# Fitting a helical minibinder to rubrerythrin

How does a small protein hold on to a surface that is partly oily and partly charged? That was the problem posed by this site on a bacterial rubrerythrin diiron-binding domain-containing protein, whose helices displayed phenylalanine, valine and methionine among lysines and acidic residues. Covering nonpolar groups is generally favorable, whereas taking water away from charges carries a cost.

The target sequence was: MMANQNLEALEMLKTALSMEEKGEEFYRKAMESSKNDLGKKIFETLMKDEKVHYGRILKIYNALKDESGWTEDWKSMDIGHKDVTVLFREMAAEHGKTLEADPGELEALDVGIDFEYKTMKFYQDYLPKAKDSLEKEFVEKMVEEERGHYTALKDMKLYMSDPAAWYQEMERSGLDGA

The starting design, a minibinder of 69 residues, was: NREEDERELARLQRLFNFYFDEWIDLQIELLDASPEDRASVRRQIEEVKAAYYAVEALVDEVERRLAAQ

Computed backbone of the complex, before any changes:
Amino acid sequence: MMANQNLEALEMLKTALSMEEKGEEFYRKAMESSKNDLGKKIFETLMKDEKVHYGRILKIYNALKDESGWTEDWKSMDIGHKDVTVLFREMAAEHGKTLEADPGELEALDVGIDFEYKTMKFYQDYLPKAKDSLEKEFVEKMVEEERGHYTALKDMKLYMSDPAAWYQEMERSGLDGA
Amino acid sequence: NREEDERELARLQRLFNFYFDEWIDLQIELLDASPEDRASVRRQIEEVKAAYYAVEALVDEVERRLAAQ
């Protein structure tokens, strides 16, 4: 019996566990440091999403270590909310009067944007190596969710640094005014 | 050749992951840093970012070579 085809997947999953754990810790501390309700809520949402990601990865990692193969069990571990980008836009519309430009918060947003971009690229770069269809499906889901995080953080940064431009973009896109 | 480029890509990706891991650790440390430690942590972040971007550029170059093969 030759199970060597899972060695690359196990290496990827070990790296992914570390990334998701550190992302969770970063967002928890960013949430604790945030000076406004909108920032706290978004960082909390991202922190909780990273916990879900960690749980999915751990379940798959253990199944592969036990030679049970790729599992679909991770599919029941859903992040439990609508797209983070949509969630952010709803909350921003609700908290339009609580805007405050804080250099420390803008810095945390930049770190988060770079983190999510790199995490998304990590999974994207793995896709050509995935040979099992369940493996491909899992990695594609992770790319999709990290892209949502990236987009939401960029949107939040625009909102906090130039809310007038943000509202113009939302009206031009037909999201809040349509 | 392709096999050599694939080995180089794997090596560079591991190196990228190493610097990425250091970078996020330093960013977490910065959030907790005392005022007296902040400047030192920021200098370390800049050093890791420089290494990080250099490795990223090399990864991109090898990826372009592989796509052309």
């Amino acid at each position: 019996m030759m199970a060597n085809q899972n060695l690359e997947a196990l290496e990827m999953l070990k790296t992914a566990l570390s990334m998701e754990e550190k992302g969770e810790e970063f967002y928890r501390k960013a949430m604790e440091s945030s000076k406004n309700d909108l920032g706290k809520k978004i960082f909390e949402t991202l922190m909780k999403d990273e916990k879900v990601h960690y749980g999915r990865i751990l379940k798959i990692y253990n199944a592969l270590k036990d030679e049970s193969g790729w599992t679909e069990d991770w599919k029941s571990m859903d992040i439990g909310h609508k797209d983070v980008t949509v969630l952010f836009r709803e909350m921003a519309a609700e908290h339009g009067k609580t805007l405050e430009a804080d250099p420390g918060e803008l810095e945390a947003l930049d770190v988060g944007i770079d983190f999510e971009y790199k995490t998304m690229k990590f999974y994207q770069d793995y896709l050509p190596k995935a040979k099992d269809s369940l493996e491909k499906e899992f990695v594609e889901k992770m790319v999709e969710e990290e892209r949502g995080h990236y987009t939401a953080l960029k949107d939040m940064k625009l909102y906090m640094s130039d809310p007038a431009a943000w509202y113009q973009e939302m009206e031009r896109s037909g999201l809040d005014g349509a | 050749n392709r096999e050599e480029d694939e080995r180089e890509l794997a090596r560079l990706q591991r190196l990228f992951n190493f610097y990425f891991d250091e970078w996020i650790d330093l960013q977490i440390e910065l959030l907790d840093a005392s005022p007296e430690d902040r400047a030192s942590v920021r200098r370390q972040i800049e050093e890791v970012k420089a290494a990080y971007y250099a490795v990223e550029a090399l990864v991109d170059e090898v990826e372009r070579r592989l796509a052309a093969q």

All complexes were modeled, and the binding outcomes were predicted from them rather than measured. Each variant was made from, and compared with, the best design so far, called the template.

## 1. Phe20Val + Gln27Asp

With Phe20Val + Gln27Asp, predicted affinity decreased sharply. In the binder's first helix, Phe20 had rested against target Met19, Phe115 and Lys118, and Gln27 against target Phe26 and Val111. The variant could not be placed reliably. Losing an aromatic ring or putting a charge beside nonpolar groups could each have been responsible.

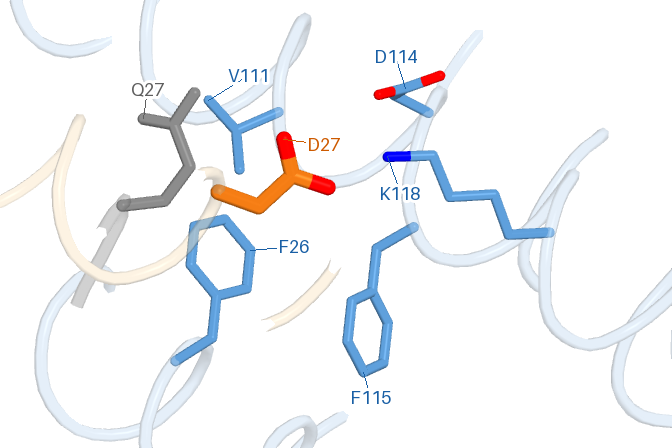
Gln27Asp is shown with the old side chain gray, the new one orange, and target Phe26, Val111, Asp114, Phe115 and Lys118 blue. Here and below, any dashes link polar atoms that lie close in one sampled model; a bond that most other predictions lack is treated as absent in the text.

## 2. Glu63Gln

Glu63Gln was predicted to stabilize the complex. The glutamate, on the second helix, had sat near another negative charge, target Asp125. Glutamine formed a hydrogen bond to that aspartate, so a likely repulsion gave way to an attraction with little difference in size. This variant became the template.

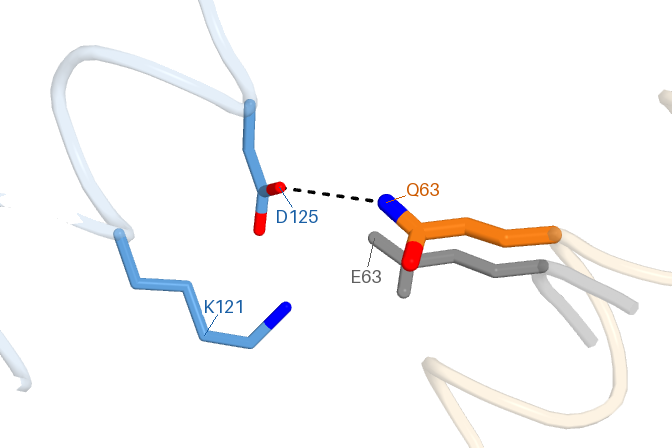
Glu63Gln is shown with target Lys121 and Asp125.

## 3. Ile24Met

Ile24Met left predicted affinity about the same and was not kept. Both side chains reached from the first helix to target Lys22, Phe26 and Phe115, suggesting that a flexible nonpolar chain could stand in for a branched one of similar volume.

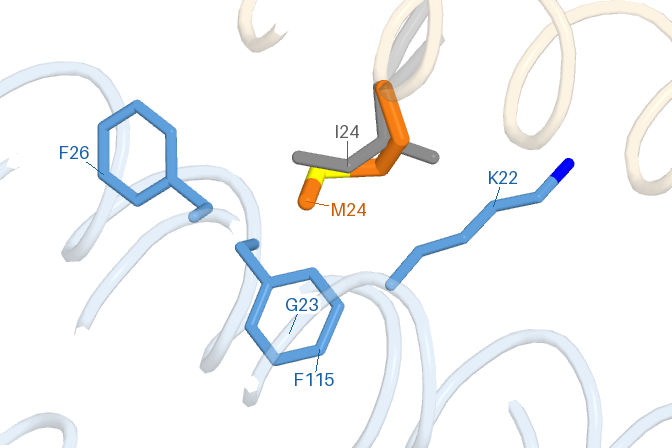
Ile24Met appears beside target Lys22, Gly23, Phe26 and Phe115.

## 4. Ile28Glu

The Ile28Glu variant ranked far lower, and the template stayed. Isoleucine had lain against target Lys22, Glu25, Phe26 and Lys29, while the variant had no dependable bound arrangement. Nearby lysines might seem to invite an acid, but their stems are hydrocarbon. A carboxylate probably suited neither those stems nor the neighboring ring and glutamate.

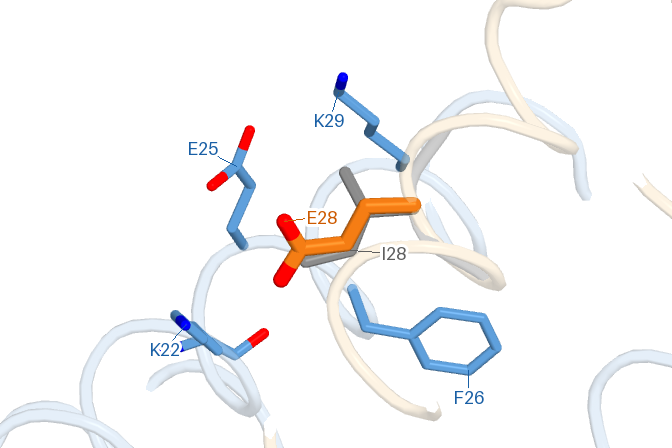
Ile28Glu is laid onto the earlier design's pose, with target Lys22, Glu25, Phe26 and Lys29.

## 5. Asp21Gly

Predicted affinity increased with Asp21Gly, which was carried forward. This first-helix aspartate had made a hydrogen bond to target Ser18 and a salt bridge to target Lys22, whereas glycine only grazed the lysine. Elsewhere, binder Arg14 gained a salt bridge to target Glu11, and binder Gln13 lost its hydrogen bond to target Lys129.

These contacts did not clearly explain the gain. Perhaps the aspartate had cost more to strip of water than its interactions repaid.

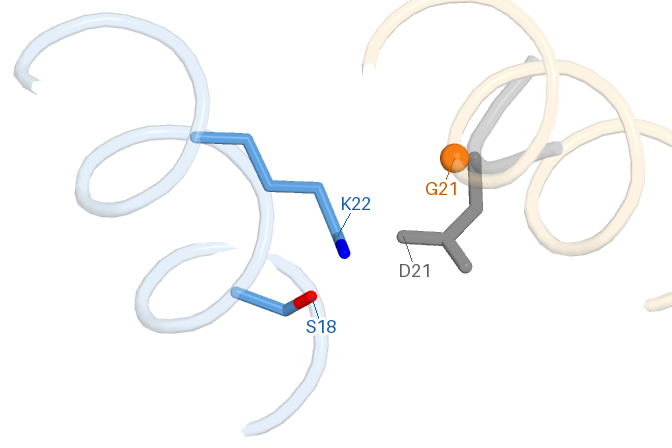
Asp21Gly is shown with target Ser18 and Lys22.

## 6. Gly21Trp

Gly21Trp was predicted to destabilize the complex severely. Tryptophan reached target Thr15, Met19 and Lys22, but binder Arg14 lost its salt bridge, and binder Asn17 and Asp25 no longer lay against target Thr15 and Lys22, respectively. The large ring apparently made room for itself at its neighbors' expense, and glycine was retained.

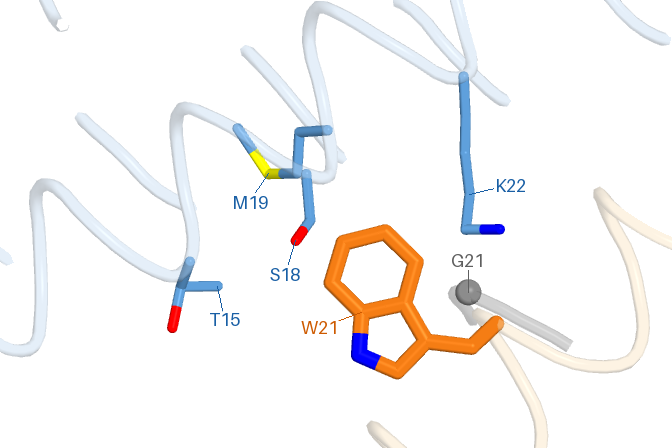
Gly21Trp appears among target Thr15, Ser18, Met19 and Lys22.

## 7. Ile24Val

The Ile24Val variant was predicted to bind worse and was set aside. Valine, one carbon smaller, still met target Lys22 and Phe115 but fell short of Phe26. Since isoleucine and methionine both touched that ring, reach seemed to matter more here than branching.

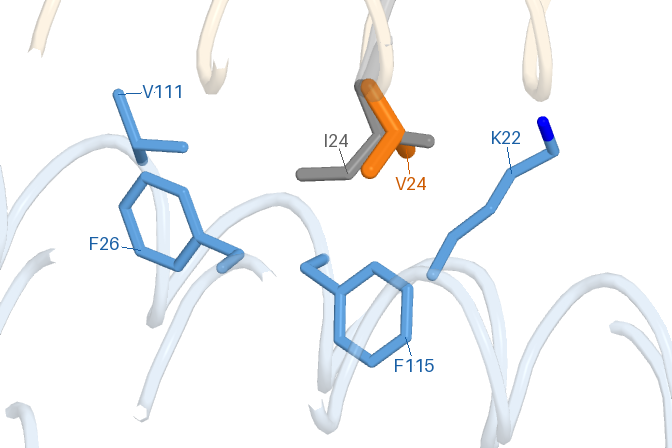
Ile24Val is shown with target Lys22, Phe26, Val111 and Phe115.

## 8. Gln27Ile

Gln27Ile greatly decreased predicted affinity, so glutamine stayed. Its partners, target Phe26 and Val111, were both nonpolar, yet isoleucine yielded no trustworthy model of the complex. The contacts left the cause open. Glutamine's longer, unbranched stem may have mattered, as the aspartate tried earlier also lacked it.

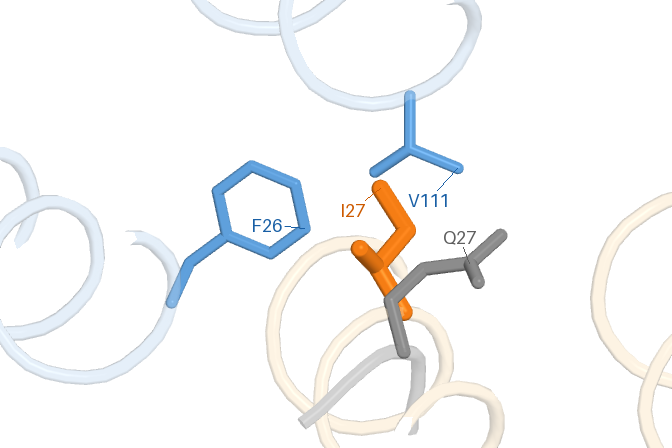
Gln27Ile appears beside target Phe26 and Val111.

## 9. Phe20Met + Ile28Lys

Phe20Met + Ile28Lys ranked far lower and was dropped. The binder's placement became uncertain, so no new contacts could be read. One change removed the ring that had met target Met19 and Phe115, and the other put a positive charge where isoleucine had touched target Lys22 and Lys29. Either might have done the damage.

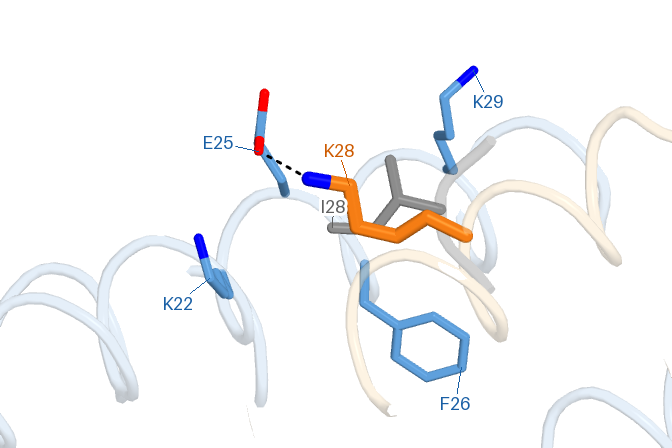
Ile28Lys is shown with target Lys22, Glu25, Phe26 and Lys29.

## 10. Tyr52Arg

Tyr52Arg ranked about level with the template, which was retained. Tyrosine, on the second helix, had leaned on target Lys118. Arginine formed a salt bridge with target Asp114 but also brought its positive charge near that lysine, and the effects plausibly canceled.

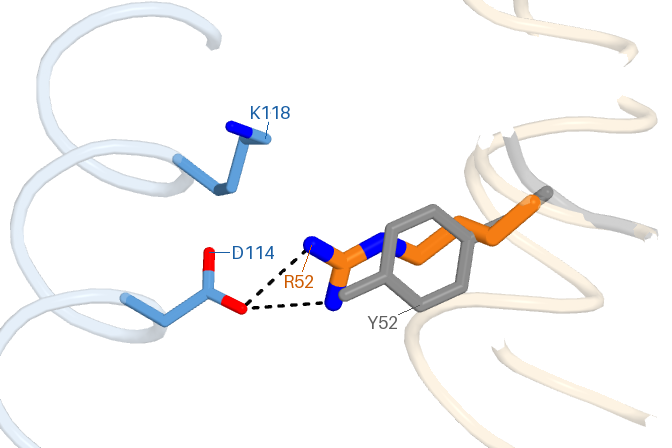
Tyr52Arg appears with target Asp114 and Lys118.

## 11. Trp23Met

With Trp23Met, the design was predicted to bind far worse. Tryptophan had spread from the first helix across target Val111, Asp114 and Phe115, whereas methionine met only target Lys118. Binder Ile24 lost target Phe115, and binder Arg14 lost its salt bridge. Binder Asp25 gave up its packing against target Lys22 and came near the like charge of target Glu25.

Such widespread disturbance suggested that the broad indole ring helped seat the whole helix. Tryptophan was kept.

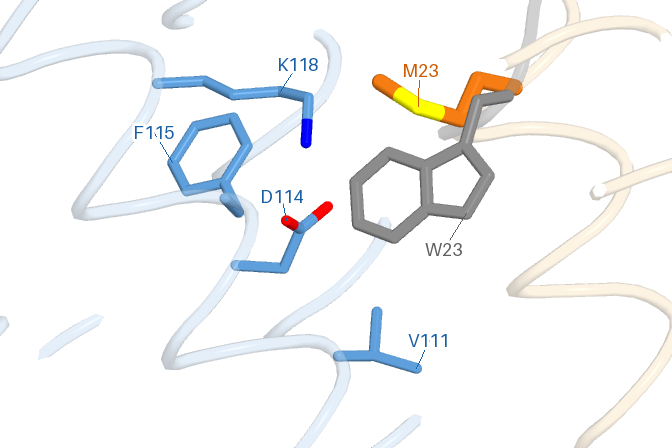
Trp23Met is shown with target Val111, Asp114, Phe115 and Lys118.

## 12. Gly21Gln + Ile28Asn

Predicted affinity decreased steeply with Gly21Gln + Ile28Asn, and neither change was kept. Where glycine had made almost no contact, glutamine hydrogen-bonded to target Ser18 and Lys22 and touched Met19. Asparagine still lay against target Glu25 and Phe26, and it added hydrogen bonds involving backbone atoms with target Lys22, Phe26 and Lys29.

Interface hydrogen bonds largely replace bonds to water, so these may not have offset crowding at binder position 21 or lost nonpolar surface at 28. The two effects could not be separated.

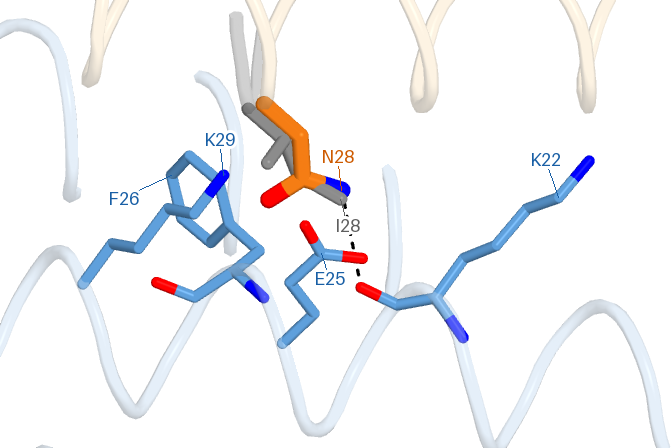
Ile28Asn appears among target Lys22, Glu25, Phe26 and Lys29.

## 13. Ala10Glu

Ala10Glu made little difference to predicted affinity and was not adopted. The first-helix alanine had no lasting contact with the target. Glutamate approached the like charge of target Glu8, while binder Tyr52 gained a hydrogen bond to target Asp114. These effects may have been small or may have offset each other.

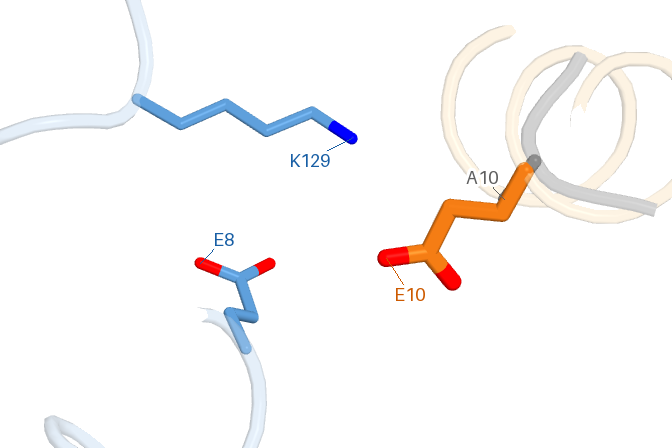
Ala10Glu is shown with target Glu8 and Lys129.

## 14. Leu31Phe

The Leu31Phe variant was predicted to bind better and became the template. Leucine, late in the first helix, had touched target Phe26 and Lys29. Phenylalanine kept both and extended to target Ala30 and Ser33. Covering more of the target helix probably outweighed the loss of packing between binder Asp32 and target Lys29.

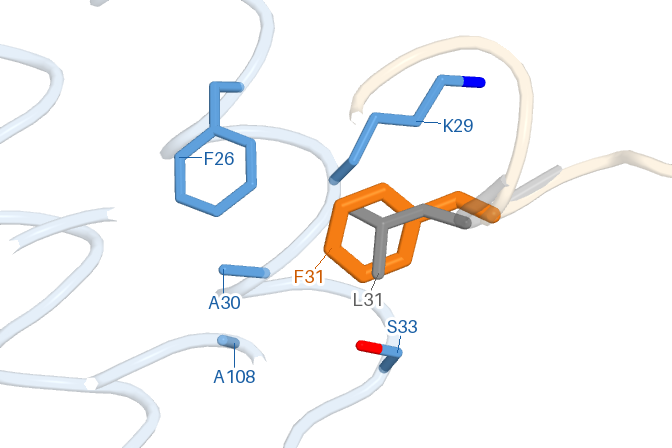
Leu31Phe appears with target Phe26, Lys29, Ala30, Ser33 and Ala108.

## 15. Tyr52Arg + Tyr53Asp

Together, Tyr52Arg + Tyr53Asp ranked higher, and both were carried forward. Arginine formed a salt bridge with target Asp114 and, like the tyrosine before it, lay against target Lys118, despite their like charges. Binder position 53 had no persistent target contact before or after.

Tyr52Arg alone had been neutral on an earlier template. The neighboring aspartate might have helped position the arginine, but neither change could be credited separately.

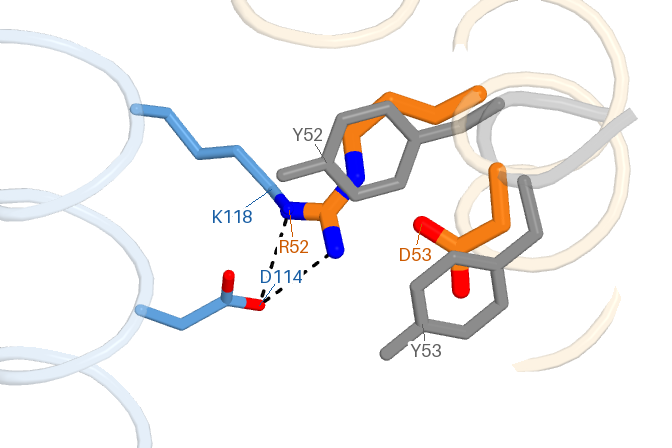
Tyr52Arg + Tyr53Asp is shown with target Asp114 and Lys118.

## 16. Arg14Lys

Arg14Lys was predicted to bind about as well as the template, which kept its arginine. The salt bridge to target Glu11 dwindled to a glancing touch, suggesting that this ion pair contributed little, as is common where water screens the charges.

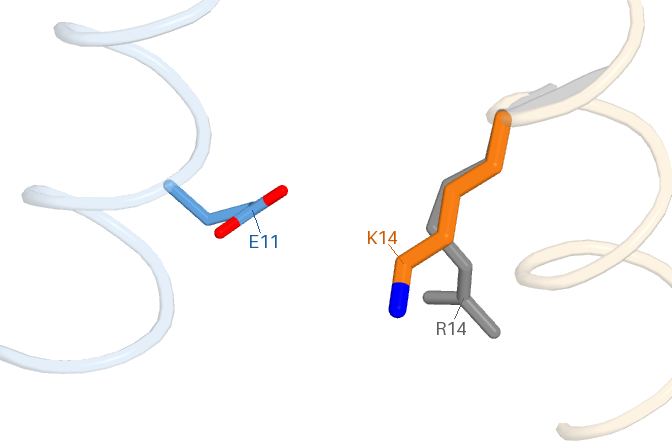
Arg14Lys appears beside target Glu11.

## 17. Ala54Glu + Ala57Asp

Predicted affinity held steady with Ala54Glu + Ala57Asp, and the pair was not kept. Neither second-helix position engaged the target consistently, as alanine or as an acid, which probably explained the indifference.

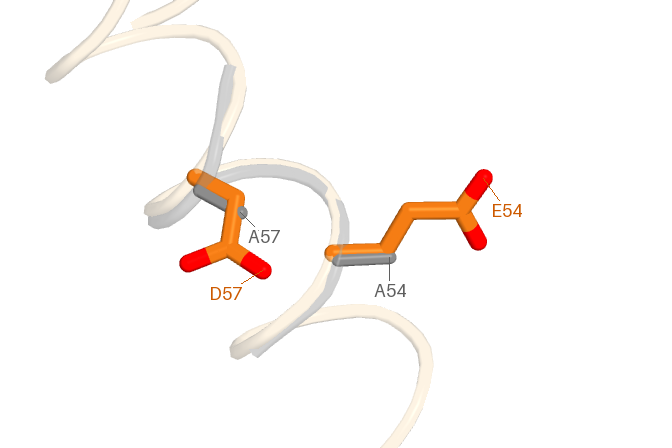
Ala54Glu + Ala57Asp is shown with no target residue close enough to draw.

## What the predictions favored

The best design combined Asp21Gly + Leu31Phe + Tyr52Arg + Tyr53Asp + Glu63Gln. It was predicted to bind far better than the start, with a confidently modeled interface.

Its sequence was: NREEDERELARLQRLFNFYFGEWIDLQIELFDASPEDRASVRRQIEEVKAARDAVEALVDEVQRRLAAQ

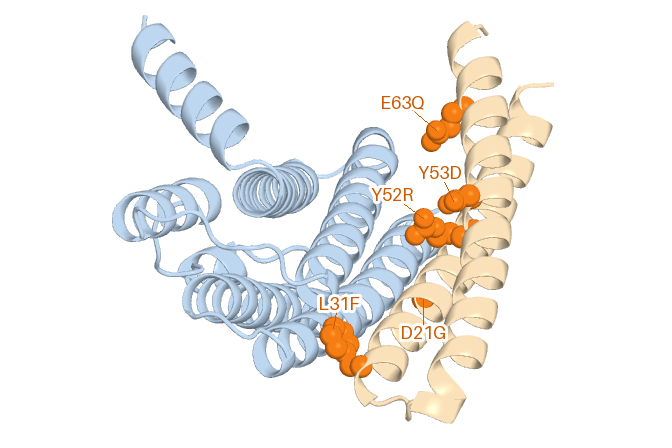
The final complex is shown with the target pale blue, the binder pale orange, and side chains that differ from the start as orange spheres.

The predictions favored a largely nonpolar stripe along the binder's first helix, laid over target Met19, Phe26, Val111 and Phe115. On the binder, that meant a broad aromatic ring at 23, a nonpolar chain with the reach of isoleucine or methionine at 24, isoleucine at 28, and phenylalanine over leucine at 31. Phe20 belonged to this stripe too, although it was never changed alone. Of the residues tried, glycine did best at 21 and glutamine at 27.

On the second helix, the models preferred a neutral amide at 63 facing target Asp125, and Arg52 facing target Asp114 when accompanied by binder Asp53. Changes at binder positions 10, 14, 54 and 57 mattered little. The predictions argued against great bulk at 21, less side-chain volume at 23 or 24, and charged or polar replacements at 28, and extra hydrogen bonds were no assurance of a higher rank.